Side chain substitutions in a minibinder against a streptococcal DUF5082 protein

The starting design was a 68-residue minibinder whose two helices lay against a DUF5082 domain-containing protein from Streptococcus. All structures and binding outcomes here were computed, not measured.

Target sequence: MSASQNTINLQNEITAIDTKITALNNASSKIDGVKVKVKTTKDDMSSLHIAGQKYDEEYEDEQSGIKACKKKITSKKTSVKEVIDEQIGVLQTYRMIVSAELLASKAADKLREKYEKMKGGK

Starting binder: LLERLKEAVEFFRGFERDFRRLVREVARFERKGKGSPAKAREIRKEAESFARAARAQAKLMEKLIDEM

This is the structural model for those sequences.
């Protein structure tokens, strides 16, 4: 292998970027795996018709509080995923820049090799 | 991001200079009557093409900087 140090450094930079993107995708997948499990009284009590006026008011208060908590958890999950997606986008842009540099560096390596061969290896 | 783009501009401007230097080196080698004339012409043409491409890339990166 006769790649220049510049080409090697750029290849390593791409590898580092890809490692970070993989880590962010793994973090995003872990967030998807966090289940929002809030069992509501409605789920348990819809088959039972025991309600008096006071009981119905307590049930509605519980449902409202559970709904609010569930909404907060879901909103937080969405916000964190949006930050992760933004970071991945930035890394992909960095990767495009480094890829263009790598292409130029490889072309320079190849052309330098052609020139040295032409000189006849004295 | 902005700093990385500035580094890329300098990277491509450096390559433009290096390729143009190579063109001059090959021309000197040709004047000494050494090596294959066809091969020397090929290398000069490739180096000139890469120099133009490197300049174009630097200008593209500068335009992106200006849009930020």
């Amino acid at each position: 292998m006769s790649a220049s140090q510049n080409t090697i450094n750029l290849q390593n930079e791409i590898t580092a970027i890809d490692t970070k993107i993989t880590a962010l995708n793994n973090a995003s997948s872990k967030i998807d795996g966090v289940k929002v499990k809030v069992k509501t009284t409605k789920d348990d009590m819809s088959s039972l018709h025991i309600a008096g006026q006071k009981y119905d008011e307590e049930y509605e208060d519980e449902q409202s509080g559970i709904k609010a908590c569930k909404k907060k958890i879901t909103s937080k999950k969405t916000s964190v995923k949006e930050v992760i997606d933004e970071q991945i986008g930035v890394l992909q842009t960095y990767r495009m820049i480094v890829s263009a540099e790598l292409l130029a560096s490889k072309a320079a390596d190849k052309l330098r090799e052609k020139y040295e061969k032409m000189k006849g290896g004295k | 991001l902005l700093e990385r783009l500035k580094e890329a501009v300098e990277f491509f401007r450096g390559f433009e200079r290096d390729f143009r230097r190579l063109v001059r080196e090959v021309a000197r080698f040709e004047r000494k009557g050494k090596g294959s004339p066809a091969k020397a012409r090929e290398i000069r043409k490739e180096a000139e093409s890469f120099a133009r491409a490197a300049r174009a890339q630097a200008k593209l990166m500068e335009k992106l900087i200006d849009e930020m």

The binder's first helix ran along the target's C-terminal helix. Binder L1 and L5 covered the area around target Y94 and I97, and R4 formed salt bridges with target E13 and E101. Binder F11, F12, F15 and F19 lined the middle, while L22, V26 and F29 continued toward target Y115 and M118. The second helix flanked target A107, L111, K114 and M118. Each variant was built on the best design so far, initially this one, and compared with it.

The first variant combined L1->F and F29->Y. L1 had rested on target T93 and Y94, and F29 on target M118 and K119. The modeled complex suggested looser binding, so both were dropped. F1 also reached target I97 but lacked the backbone hydrogen bond to Y94, while Y29 added one to the target K119 backbone. Binder R4 lost target I97, perhaps displaced by the new ring.

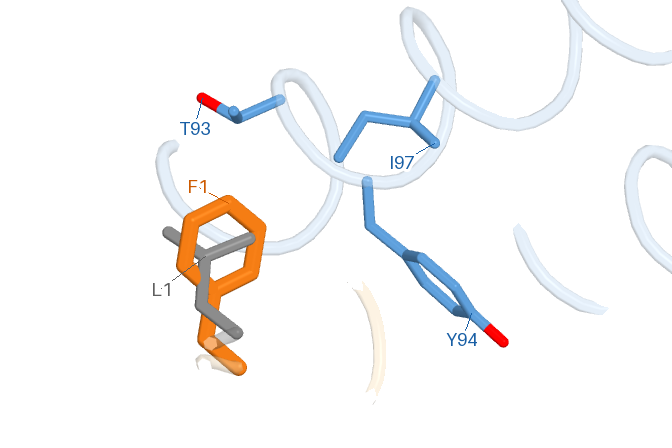
L1->F beside target T93, Y94 and I97, with the old side chain gray, the new one orange and target residues blue. Throughout, dashed lines are the polar contacts of just the one model drawn; some don't hold up in repeat predictions, and the text doesn't count them.

Next came E10->R and F50->Q. E10 had no steady target contact, and F50 lay against target A107 and L111. The pair was predicted to benefit binding, and both entered the best design so far. R10 still made no lasting contact, Q50 kept only target A107, and binder F19 gained A107, although binder E46 lost its salt bridge to target K114. Removing a ring may have let F19 settle closer, but the charge reversal could also have contributed.

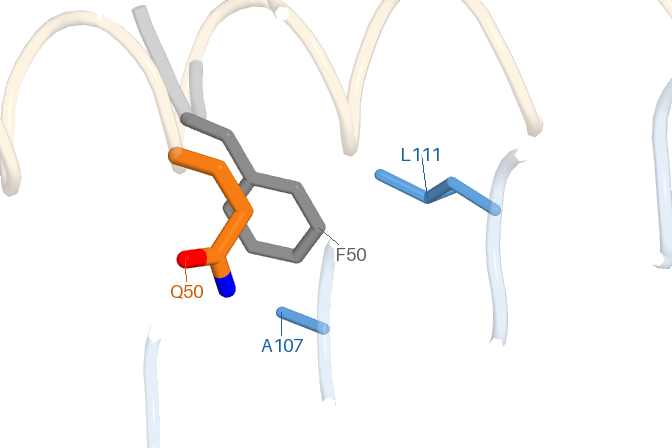
F50->Q with target A107 and L111.

L1->M was then paired with R4->K. L1 sat on target T93 and Y94, and R4 bridged target E13 and E101 while touching I97. Predicted affinity stayed about level, and neither was kept. M1 preserved the backbone hydrogen bond and extended to target V90. K4 held target E13 but not E101, plausibly because lysine's compact charged tip spans less than arginine's guanidinium group.

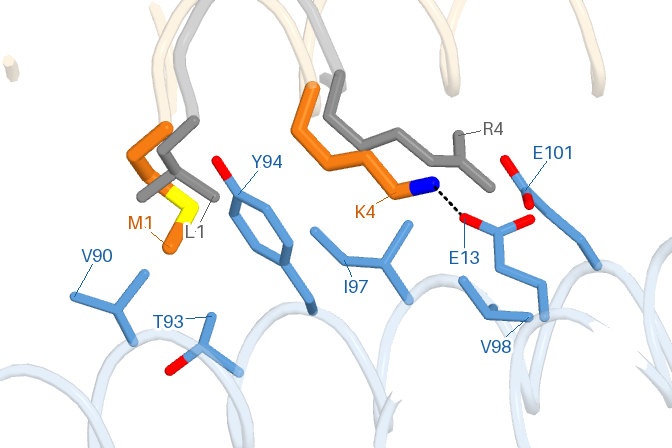
R4->K and L1->M near target E13, V90, Y94, I97 and E101.

Another variant joined R4->K, again replacing the partner of target E13 and E101, with A47->Q, where alanine only grazed target L111. The computed outcome was a large loss of binding, with no reliable placement of the binder. Since K4 had been tolerated alongside M1, suspicion fell on glutamine crowding a tight spot, though this was not tested alone.

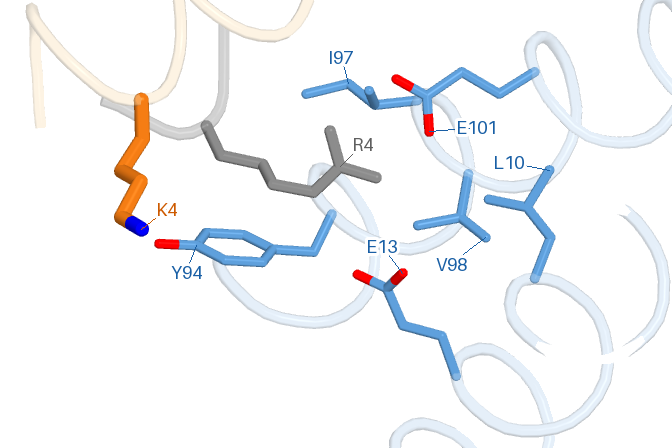
R4->K, with the variant overlaid on the earlier pose, near target E13, Y94, I97 and E101.

F11->Y and E25->Y followed. F11 nestled against target N6, L10 and E101, and E25 leaned on target Y115. This variant was predicted to be a much weaker binder and was discarded. The model could not place it with confidence, leaving no new contacts to interpret. A hydroxyl at position 11 might have been awkward to bury, or a ring at 25 too bulky.

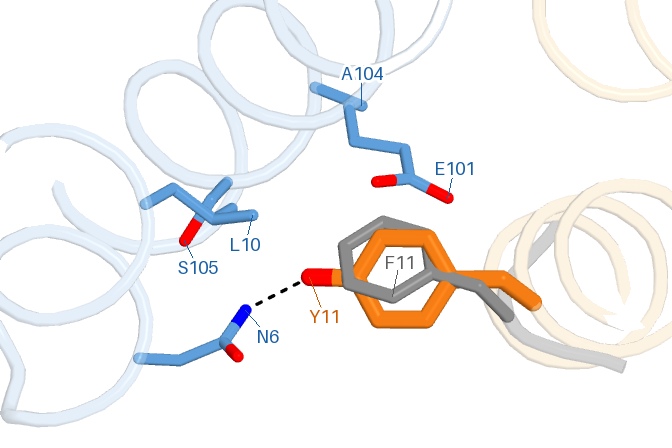
F11->Y among target N6, L10, E101, A104 and S105.

R21->A changed a residue with no steady target contact, and the accompanying Q50->T changed one touching target A107. The substitutions reduced predicted affinity and were not retained. T50 merely brushed target L111, and both it and binder F19 lost target A107. Threonine is shorter, beta-branched and less comfortable in a helix than glutamine, which may explain the poorer fit.

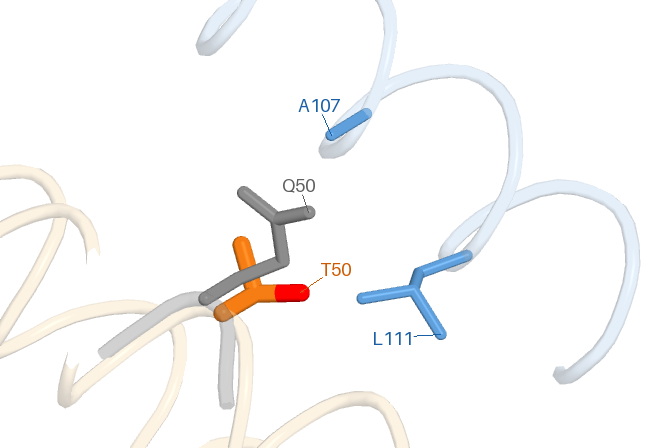
Q50->T beside target A107 and L111.

E25->D and F29->L altered the residues against target Y115 and target M118 and K119, respectively. The model suggested essentially unchanged binding, so the best design so far stood. D25 still met target Y115, and L29 touched Y115, M118 and K119. An aromatic ring at position 29 therefore seemed unnecessary.

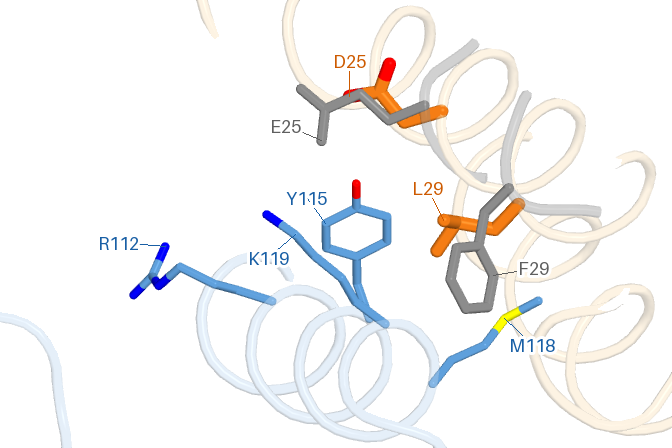
F29->L and E25->D near target R112, Y115, M118 and K119.

V26->Y came with G35->Q. V26 contacted target Y115, while G35, in the binder's loop, only skimmed target M118. For predicted binding the pair was very harmful, and it was dropped. Y26 hydrogen-bonded to the target Y115 backbone, and both new residues touched M118. However, binder L22 lost target L111, and binder E42 gave up its bridge to target K114 as E46 gained one. Tyrosine may have wedged the helices apart, or the loop may have needed glycine's flexibility.

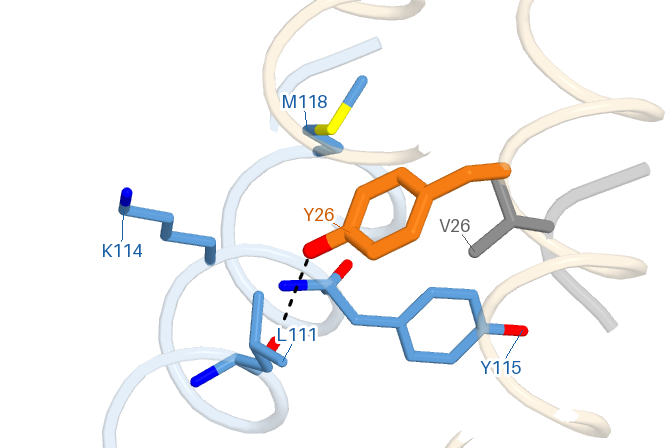
V26->Y among target L111, K114, Y115 and M118.

In the variant with A8->H and F12->L, the original alanine lay just within reach of target I97 and E101, and the phenylalanine covered target A100, E101 and A104. Predicted affinity sank, and neither substitution was adopted. H8 gained a hydrogen bond to target E101, but L12 had no stable contact, and binder F19 and Q50 both left target A107. Leucine probably could not cover the shallow, alanine-rich surface as a ring did.

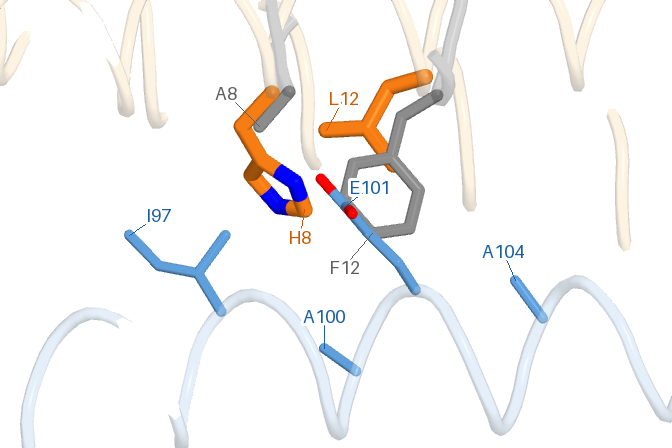
A8->H and F12->L by target I97, A100, E101 and A104.

F15->W and F29->I were tried together. F15 sat over target A104 and S105, and F29 over target M118 and K119. The modeled result was a loss of binding, so both were set aside. W15 shifted to target S105 and A108, and I29 to Y115 and M118. Binder F19 lost target A107, while binder K39 and A40 lost target M118. The larger indole may have propped the helix away from the target.

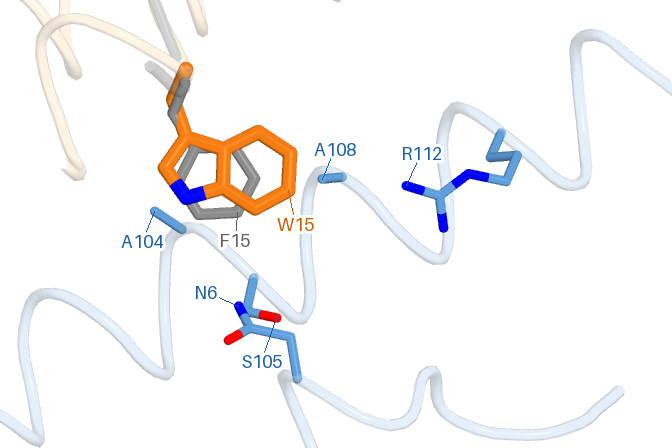
F15->W near target A104, S105, A108 and R112.

F19->N replaced a ring lying across target A107, A108 and L111, while R21->E reversed a charge with no lasting target partner. The variant was a roughly equivalent binder in the prediction and was not kept. N19 hardly reached target L111, and E21 stayed unengaged. Elsewhere, binder E25 hydrogen-bonded to target Y115, binder I43 met target L111, and binder E46 bridged to target K114, possibly compensating for the missing ring.

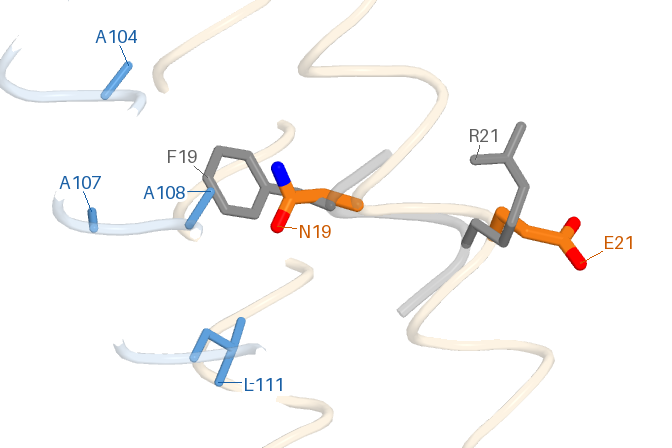
F19->N and R21->E, shown with target A104, A107, A108 and L111.

E46->L and A47->V both concerned target L111, which E46 pressed against and A47 only grazed. The substitutions lowered computed affinity and were rejected. L46, V47 and binder Q50 all contacted target L111, but binder F19 and L22 lost it. Added bulk on the second helix apparently came at the first helix's expense, consistent with the suspicion about glutamine at 47.

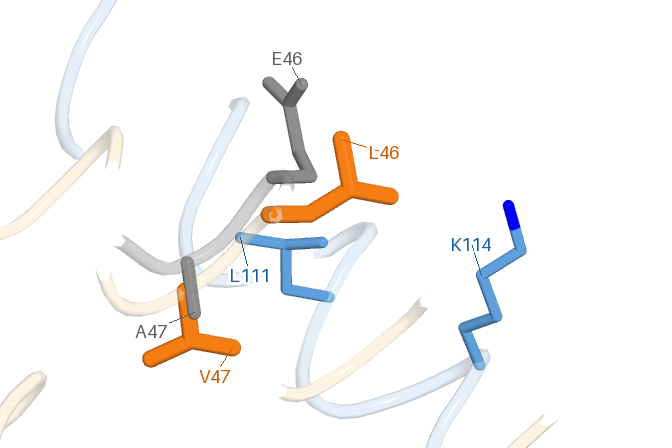
E46->L and A47->V beside target L111 and K114.

F12->Y and F19->L changed the ring over target A100, E101 and A104 and the ring over target A107, A108 and L111. The modeled complex indicated little change in binding, and neither was carried forward. Y12 concentrated on target E101, hydrogen-bonding to its backbone, while L19 made only marginal contact with target L111. Binder Q50 gained a hydrogen bond to the target A107 backbone. Again, neighbors seemed able to make up for a smaller residue at 19.

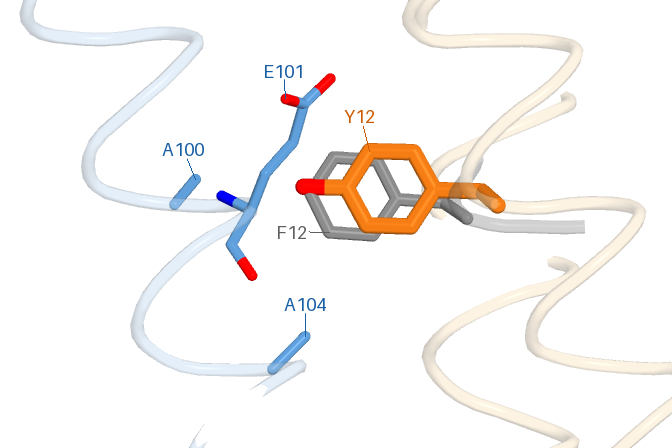
F12->Y with target A100, E101 and A104.

L1->I accompanied I43->W. L1 lay on target T93 and Y94, and I43 fitted against target K114, Y115 and M118. This was predicted to be strongly detrimental to binding, and both were discarded. I1 lost the backbone hydrogen bond to target Y94. W43 added contact with target L111 and a hydrogen bond to its backbone, but binder L22 lost L111 and F19 lost target A107. Tryptophan may have overfilled the space, though I1 could share the blame.

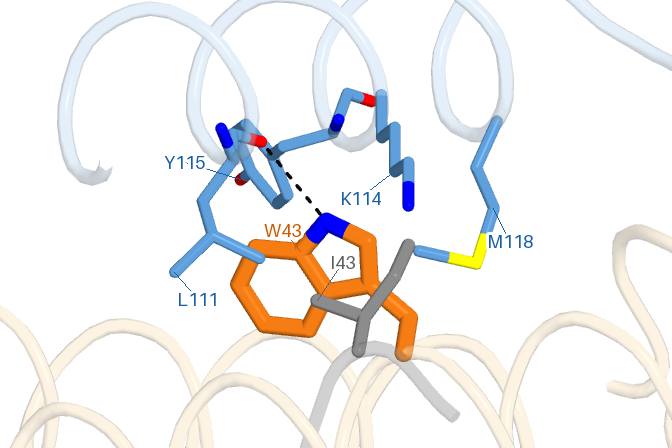
I43->W among target L111, K114, Y115 and M118.

F15->A and F29->A removed the rings contacting target A104 and S105 and target M118 and K119, respectively. Predicted affinity rose, and this variant became the best design so far. A15 had no steady contact and A29 scarcely met target Y115 and M118, while binder V26 gained M118. The contacts alone did not explain the improvement. Helix-favoring alanines may have allowed an easier fit, but neither substitution could be credited separately.

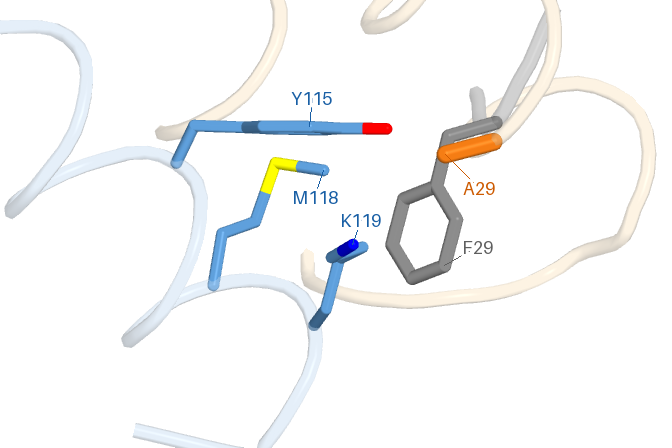
F29->A near target Y115, M118 and K119.

On that background, E7->Q changed a residue at the fringe of target E101, and K39->Q one hydrogen-bonded to the target K122 backbone. The computed outcome was no real change in binding, and neither was kept. Q7 remained peripheral, while Q39 traded the hydrogen bond for contact with target M118, which binder A40 also regained. These edge positions appeared tolerant.

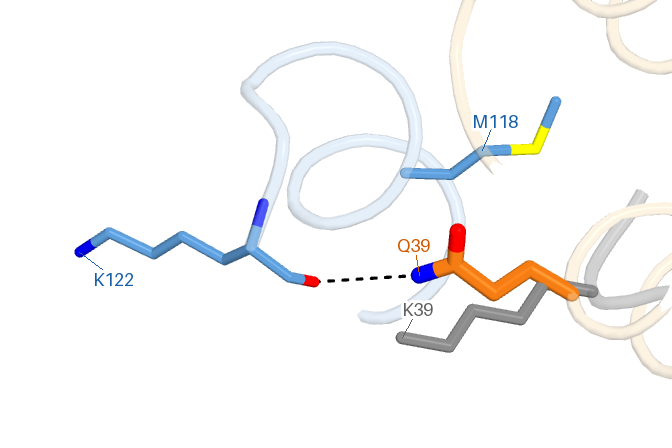
K39->Q with target M118 and K122.

R4->Y was combined with L22->Q. R4 bridged target E13 and E101 and lay along Y94 and I97, and L22 touched target L111 and Y115. The variant was predicted to bind about equally well and was not adopted. Its pose was different, however: Y4 met target V80 and V83, hydrogen-bonding to the V80 backbone, and Q22 met target I66. Removing a charged and a hydrophobic anchor may have released the binder, so the tie did not show that the original site tolerated these substitutions.

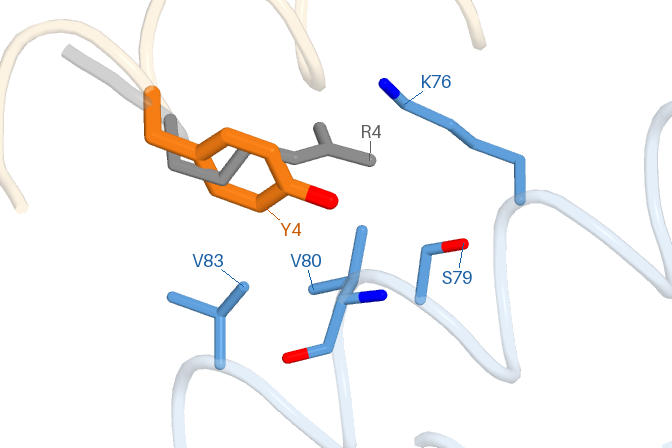
R4->Y, with the old binder overlaid on the new pose, beside target K76, S79, V80 and V83.

The best design overall carried E10->R, F15->A, F29->A and F50->Q. It was predicted to bind far better than the start, with a confidently modeled interface.

Final binder: LLERLKEAVRFFRGAERDFRRLVREVARAERKGKGSPAKAREIRKEAESQARAARAQAKLMEKLIDEM

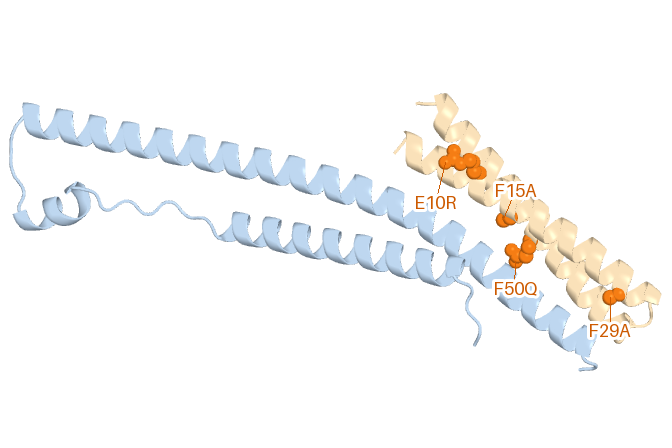
The final complex, with the target pale blue, the binder pale orange and side chains differing from the start as orange spheres.

Because substitutions came in pairs, the preferences at single positions remain inferences. The predictions favored a binder anchored by leucine or methionine at 1 over target T93 and Y94, and a positive side chain at 4 facing target E13 and E101. They favored keeping phenylalanine at 11 against target L10 and an aromatic ring at 12 beside target E101. Farther along, modest hydrophobic residues at 22, 26 and 43 covered target L111, Y115 and M118, with glutamates at 25 and 42 pairing with target R112 and K114. Position 19 tolerated smaller residues.

The predictions also favored alanine at 15, 29 and 47 and glutamine at 50. The main thing to avoid was extra bulk at 15, 26, 43 or 47, where added contacts often coincided with losses for neighboring residues and weaker predicted binding.